A serine set between a glycine and a pair of prolines marks the binding site on this target, a cupin type-2 domain-containing protein. Its loop lies alongside hydrophobic strand residues and a second, proline-rich loop. The binder is a 70-residue miniprotein.

Target sequence: MSVEHSKHVENPGTTPPQPKVEILASVPNAPIPDNAVATTVLITLPPGSAGSPPHRHSGPGFGYVVKGEMIFELEGEPERVIKAGETFWEPGGDVIHYQGANNLPDAETVYMATLLGVPGQPVLIPVSAEELEERRNRRAPRP

Starting binder: RSRDEFEVTLRLGGREVRVRVSARDFPDEVARQLLFWQLWMAAWNLPPDGDTNLTPLVDEVLDEAEERAR

Here is the predicted structure of the unmutated complex.
């Protein structure tokens, strides 16, 4: 549908580019702590990097893959590949974040995440090898 | 000119690891936690040498970053 035609100006015949709004995620009942401390990080994973070891966060996290592909895995859920332009989130609390690895053997993956943590608690909480063994049956089968 | 980036050579799990560190204008507590996270990721591909305590290493790197920043 053509809205405008100018005879003395060689326009492309289309409207100018317009803003666009896309919903990438909407998370109901996210378990955000009272007075949460919001920490936004940008993480660059080298080719083939395993990312972080298994860990927890005291509250939820919301992420976006800027470039590349990330392997994302939470306790009790199968791993997923999150591609550039896609989002991911985690509830924090008792849930173990098993993987945030680079899925690309020959390129970087870059992602950002905003973590909404309990004031006074660490941004990232390591999980010991002993606890990982105790909880191994809660981990979903890997592909 | 306000951003300092430097490379730190660390010995983790019996190997040398080179980590690129960037100081930012954050509260000290947040900067410490993020540096711990970065070092922990850097060590993940190496066999752990038991209960390596990264806290003193974080302190040393933060002190060096402050010295490099005027």
């Amino acid at each position: 549908m053509s809205v405008e035609h100018s005879k003395h100006v060689e326009n492309p015949g289309t409207t100018p580019p317009q803003p666009k709004v896309e919903i990438l995620a909407s998370v109901p009942n996210a378990p955000i702590p009272d007075n949460a401390v919001a920490t936004t990080v940008l993480i660059t994973l080298p080719p083939g990097s395993a990312g972080s070891p298994p860990h927890r966060h005291s509250g939820p996290g919301f992420g976006y893959v800027v470039k590349g592909e990330m392997i994302f895995e939470l306790e009790g859920e199968p791993e997923r590949v999150i591609k550039a332009g896609e989002t991911f989130w985690e509830p924090g609390g008792d849930v173990i974040h098993y993987q945030g690895a680079n899925n690309l053997p020959d390129a970087e993956t870059v992602y950002m995440a905003t973590l909404l943590g309990v004031p006074g608690q660490p941004v990232l909480i390591p999980v010991s090898a002993e606890e990982l063994e105790e909880r191994r049956n809660r981990r979903a089968p890997r592909p | 000119r306000s951003r300092d980036e430097f490379e730190v050579t660390l010995r983790l799990g019996g190997r040398e690891v080179r980590v690129r560190v960037s100081a930012r204008d954050f509260p000290d507590e947040v900067a410490r936690q993020l540096l711990f996270w970065q070092l922990w990721m850097a060590a993940w591909n190496l066999p752990p040498d038991g209960d390596t305590n990264l806290t003193p290493l974080v302190d040393e790197v933060l002190d060096e970053a402050e010295e490099r920043a005027r």

The binder meets the site with its first helix. Binder W37 reaches target V41, I43, L115, V123 and L124 and hydrogen-bonds to that serine, S52. Binder W40, M41 and W44 line the serine's loop, while Q33 and F36 face the second loop. Each mutant carries one swap and is compared with the baseline, the best design so far. All structures and outcomes here are computed predictions, not measurements.

## Mutant 1: position 40

With W to M at position 40, affinity is estimated to be close to the baseline's. The tryptophan, on the first helix, lies against target P53, H55, L124 and P126. Methionine keeps only P53 and P126, which suggests that a flexible hydrophobic chain reaching these prolines is enough. The baseline retains W40.

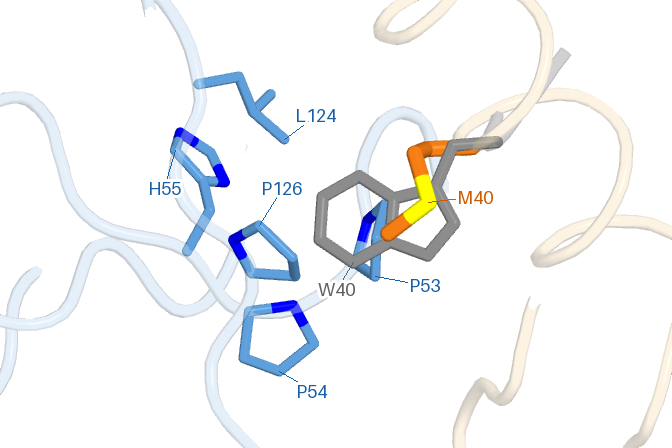
W to M at position 40, with the old side chain in gray, the new one in orange, and target P53, H55, L124 and P126 in blue. The close-ups each come from a single predicted structure, whose polar contacts are dashed; the description keeps to bonds found in a majority of the models.

## Mutant 2: position 30

The swap of V to L at position 30 is predicted to enhance affinity. Valine, on the first helix, only grazes target T39, whereas leucine brushes both T39 and V123. Its extra reach may add a little hydrophobic cover, though such light contacts explain the gain only partly. L30 joins the baseline.

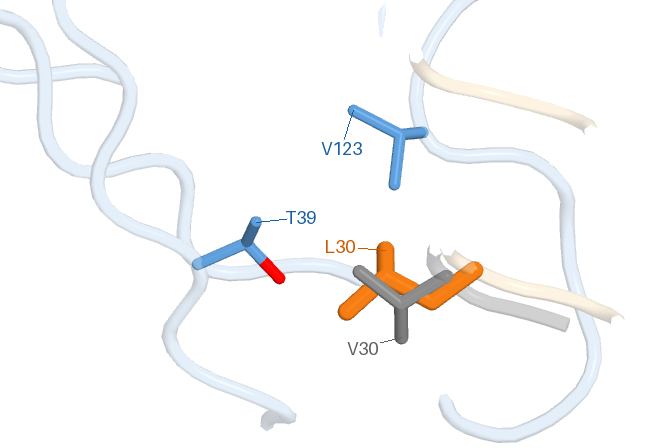
V to L at position 30, beside target T39 and V123.

## Mutant 3: position 41

Consider M to E at position 41, which is expected to worsen binding. Methionine extends from the first helix to target I43, G51 and S52. Glutamate keeps G51 and S52 but loses I43, probably because a carboxylate is a poor partner for a hydrocarbon side chain. Binder W37 also loses its hydrogen bond to S52, and binder N45 no longer rests on target S49. M41 stays.

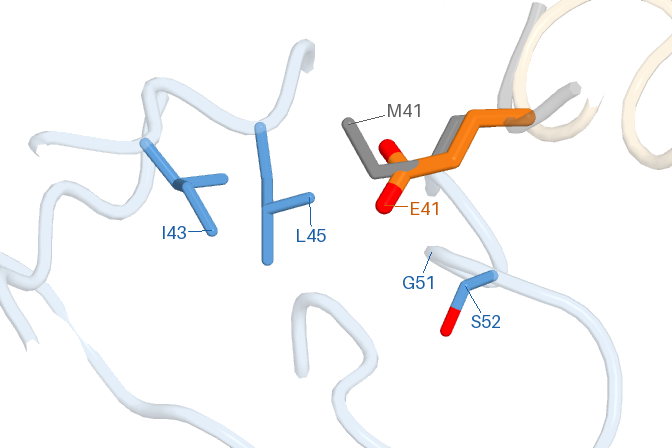
M to E at position 41, near target I43, L45, G51 and S52.

## Mutant 4: position 41

For M to R at position 41, the predicted result is a large loss of binding. No reliable pose emerges, so the new contacts are unknown. Arginine is longer than methionine and charged, and plausibly suits neither the space beside target G51 and S52 nor the nonpolar I43. The swap is dropped.

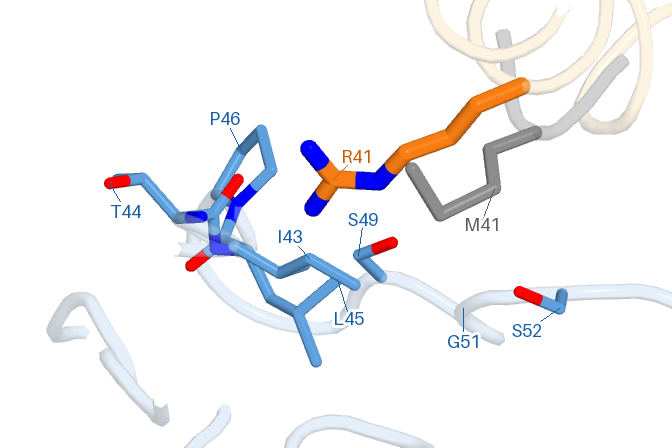
M to R at position 41, laid onto the baseline's pose near target I43, L45, G51 and S52.

## Mutant 5: position 17

With V to A at position 17, estimated affinity falls far below the baseline's. This valine sits on the binder's second strand and has no lasting contact with the target, yet the mutant cannot be placed with confidence. Valine favors strands more than alanine does, so the swap may weaken the binder's own fold. V17 is kept.

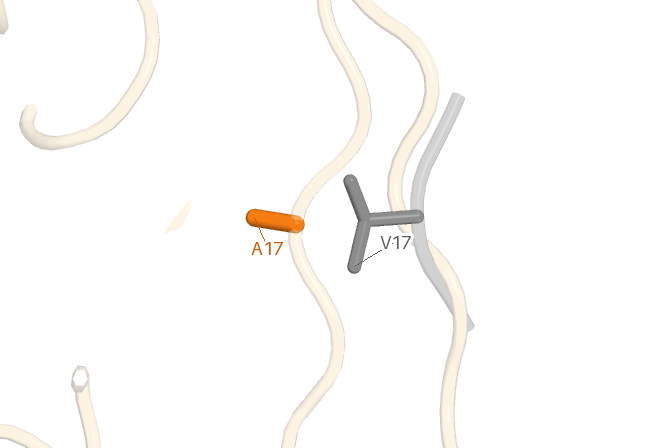
V to A at position 17, laid onto the baseline's pose, with no target residue near enough to draw.

## Mutant 6: position 41

The swap of M to L at position 41 is predicted to reduce affinity sharply, and it leaves the pose uncertain. Leucine is hydrophobic and similar in size, but it is branched. Fitting against target I43, G51 and S52 may require methionine's slender, flexible shape as well as its nonpolar character. M41 remains.

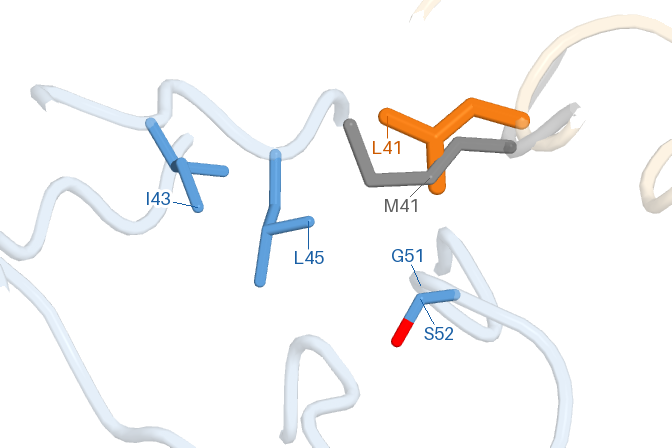
M to L at position 41, near target I43, L45, G51 and S52.

## Mutant 7: position 41

Consider M to H at position 41, which is expected to make binding far worse. The modelled complex is too uncertain to show new contacts. A rigid, polar ring presumably cannot follow methionine's path between target I43 and the serine's loop. The baseline is unchanged.

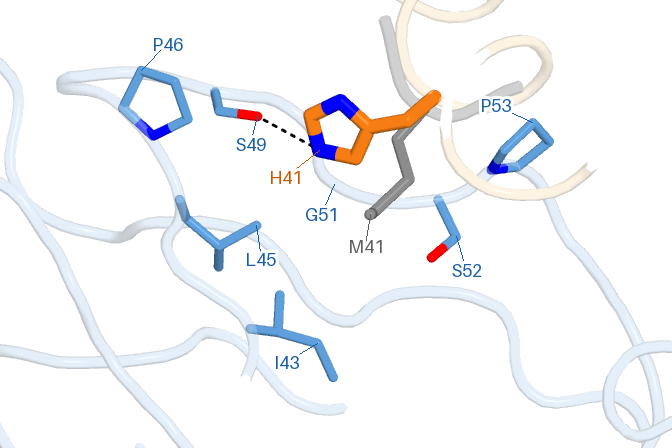
M to H at position 41, near target I43, L45, G51, S52 and P53.

## Mutant 8: position 33

For Q to W at position 33, the computed result is a large loss of binding. Glutamine, on the first helix, lies against target P122 and hydrogen-bonds to the backbone of V123. The mutant has no dependable pose. A bulky indole probably cannot reproduce the amide's bond and may crowd the loop. Q33 stays.

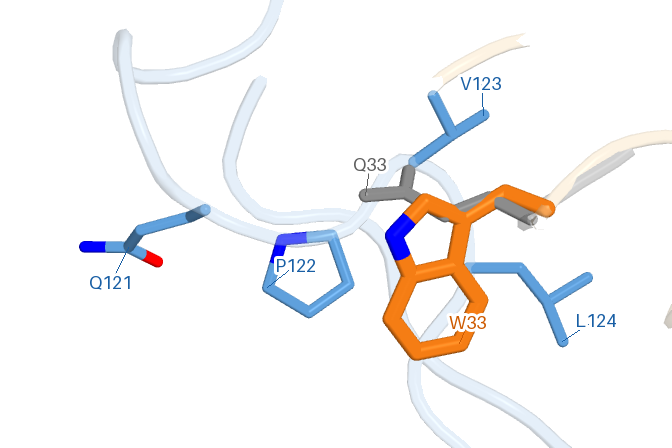
Q to W at position 33, laid onto the baseline's pose near target P122, V123 and L124.

## Mutant 9: position 41

With M to F at position 41, affinity is estimated to be lower than the baseline's. Phenylalanine keeps target G51 and S52 but trades I43 for P53 and L124. Binder W44 gains a hydrogen bond to the S52 backbone, while W37 loses its own bond to S52 and its packing against I43 and L115. The ring appears to win contacts at W37's expense, and it is not adopted.

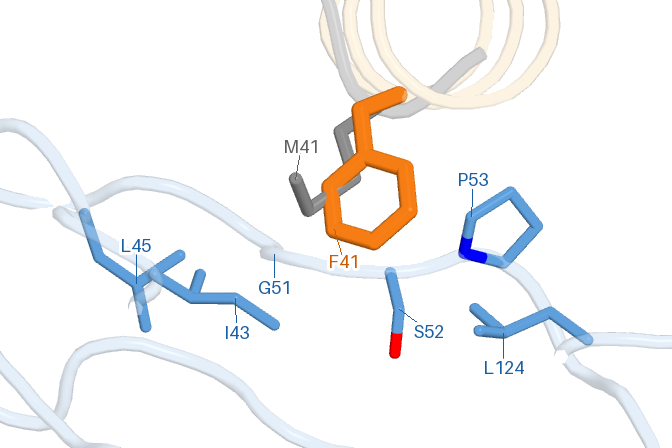
M to F at position 41, near target I43, G51, S52, P53 and L124.

## Mutant 10: position 45

The swap of N to D at position 45 is predicted to enhance affinity. Asparagine, on the first helix, touches target S49 and A50 and hydrogen-bonds to S49 and the backbone of A50 and G51. Aspartate gives up the G51 bond and the A50 packing but keeps the rest, and binder F36 now also meets target L124. A charged acceptor may make the remaining bonds stronger. D45 is carried forward.

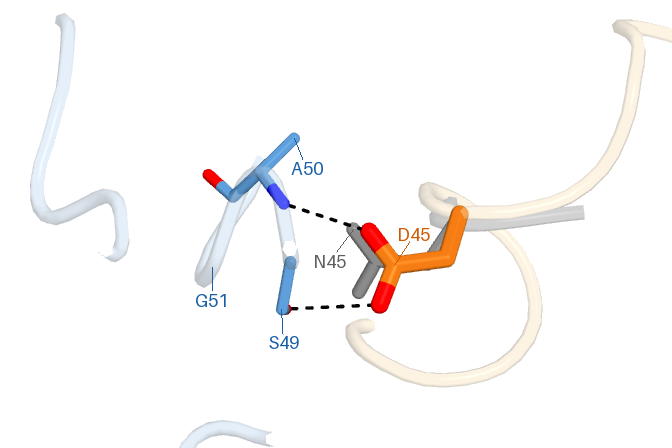
N to D at position 45, beside target S49, A50 and G51.

## Mutant 11: position 36

Consider F to M at position 36, which is expected to worsen binding greatly. Phenylalanine, on the first helix, covers target L124 and P126, but methionine makes no persistent contact. Binder W37 also loses touch with target H57. A broad, rigid ring seems to hold this hydrophobic surface better than a flexible chain can. F36 is retained.

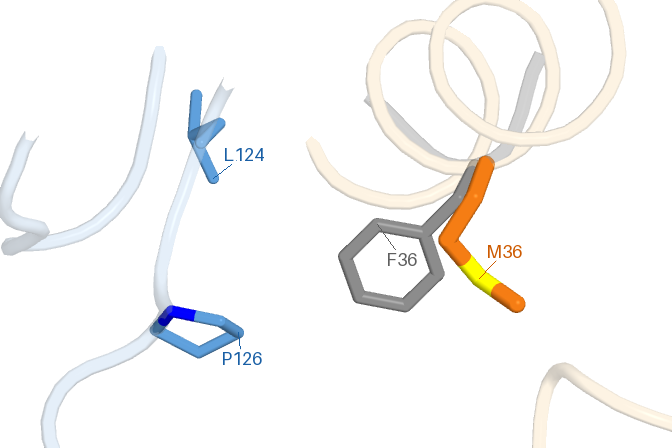
F to M at position 36, beside target L124 and P126.

## Mutant 12: position 40

For W to I at position 40, the predicted result is a large loss of binding, with no trustworthy pose. Since methionine is tolerated here, losing the ring is unlikely to be the whole cause. Isoleucine is shorter and branches next to the backbone, so it may fail to span target P53 and P126. W40 stays.

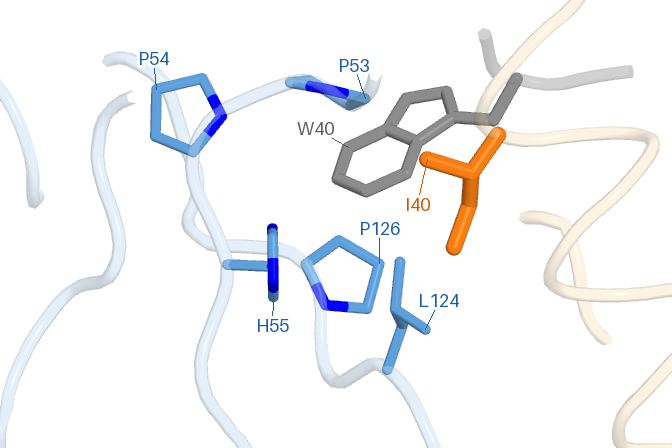
W to I at position 40, near target P53, H55, L124 and P126.

## Mutant 13: position 41

With M to A at position 41, estimated affinity is far lower than the baseline's, and the binder finds no convincing placement. Alanine suits a helix, but its methyl group would probably leave a gap where methionine meets target I43, G51 and S52. The swap is set aside.

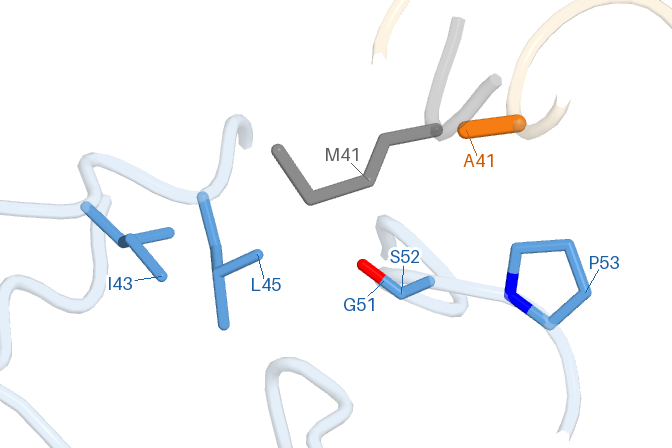
M to A at position 41, near target I43, L45, G51 and S52.

## Mutant 14: position 41

The swap of M to Y at position 41 is predicted to reduce affinity severely, and its pose is unresolved. Phenylalanine already seems to disturb binder W37, and tyrosine adds a hydroxyl that needs both room and a polar partner near target I43. M41 is kept.

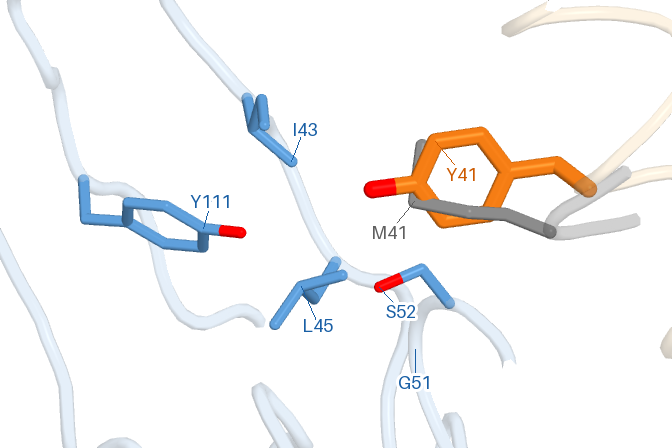
M to Y at position 41, near target I43, L45, G51, S52 and Y111.

## Mutant 15: position 45

Consider D to S at position 45, which is expected to weaken binding. Aspartate hydrogen-bonds to target S49 and the A50 backbone, whereas serine holds no stable contact. Serine is polar too, but apparently too short to reach the loop. D45 remains.

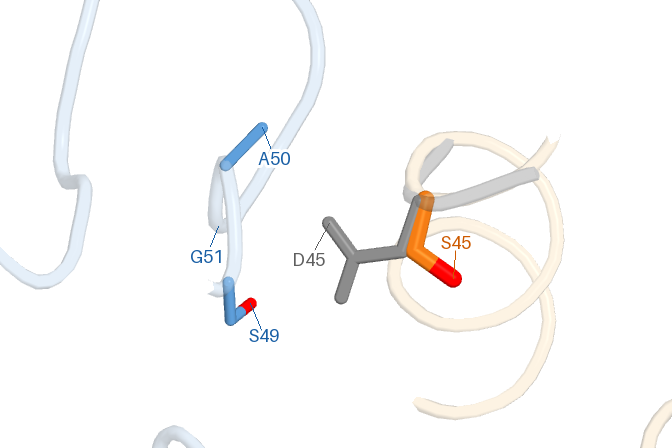
D to S at position 45, beside target S49, A50 and G51.

## Mutant 16: position 59

For D to E at position 59, the predicted result is a gain in binding over the baseline. Neither residue, on the second helix, makes sustained contact with the target. Elsewhere, binder T55 comes to rest on target P126, and W44 exchanges P54 for S52. Glutamate favors helices more than aspartate does and may act indirectly by steadying this one. E59 enters the baseline.

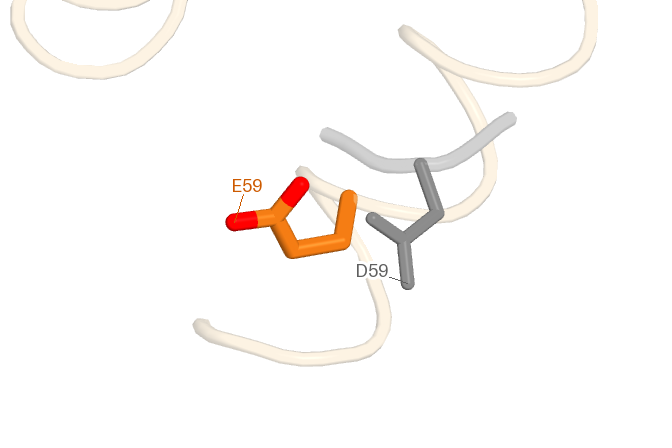
D to E at position 59, with the two binders superimposed and no target residue near enough to draw.

## Mutant 17: position 34

With L to M at position 34, affinity is estimated to be about equal to the baseline's. Leucine, on the first helix, only skims target V41 and V123 in this design. Methionine settles against V123 alone, so the two hydrophobic chains seem to offer comparable cover. L34 stays.

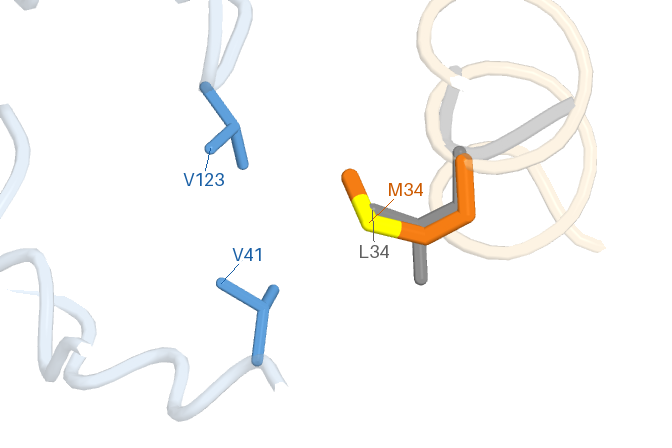
L to M at position 34, beside target V41 and V123.

## Mutant 18: position 36

The swap of F to M at position 36, now made with E59 present, is predicted to reduce affinity sharply. Methionine merely brushes target L124 and misses P126, both of which phenylalanine covers. Binder T55 also loses P126, and W44 shifts from S52 back to P54. The loss in both backgrounds supports a need for the ring, and F36 is kept.

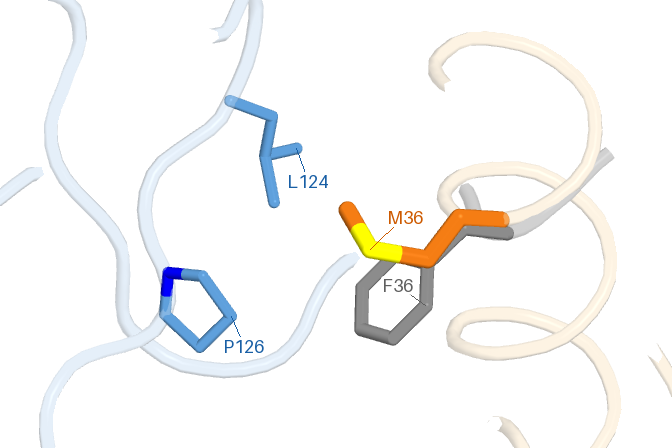
F to M at position 36, next to target L124 and P126.

## What the target favors

The best design combines V to L at position 30, N to D at position 45 and D to E at position 59. It has a confidently modelled interface and is predicted to bind far better than the start.

Final binder: RSRDEFEVTLRLGGREVRVRVSARDFPDELARQLLFWQLWMAAWDLPPDGDTNLTPLVEEVLDEAEERAR

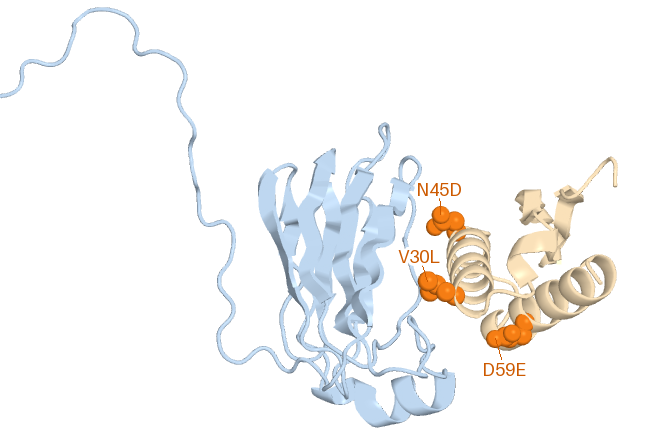
The final complex, with the target in pale blue, the binder in pale orange and the side chains that differ from the start as orange spheres.

The predictions favor a helix with a hydrophobic center and polar anchors on either side. At the center, binder W37 covers the target's strands and hydrogen-bonds to S52, and W44 lies along A50, S52 and P53, although neither tryptophan is swapped here. Position 41 favors slender methionine against target I43, over every charged, branched, ring-bearing or small replacement tried. Position 36 favors phenylalanine over methionine on target L124 and P126. Position 40 appears to need reach, accepting tryptophan or methionine but not isoleucine.

For the anchors, the predictions favor glutamine over bulky tryptophan at position 33, against the target's V123 backbone, and aspartate over asparagine or serine at position 45, against S49 and A50. At the edge, leucine is preferred at position 30, and leucine or methionine serves at 34. Away from the target, they favor glutamate at position 59 and argue against trimming V17 to alanine.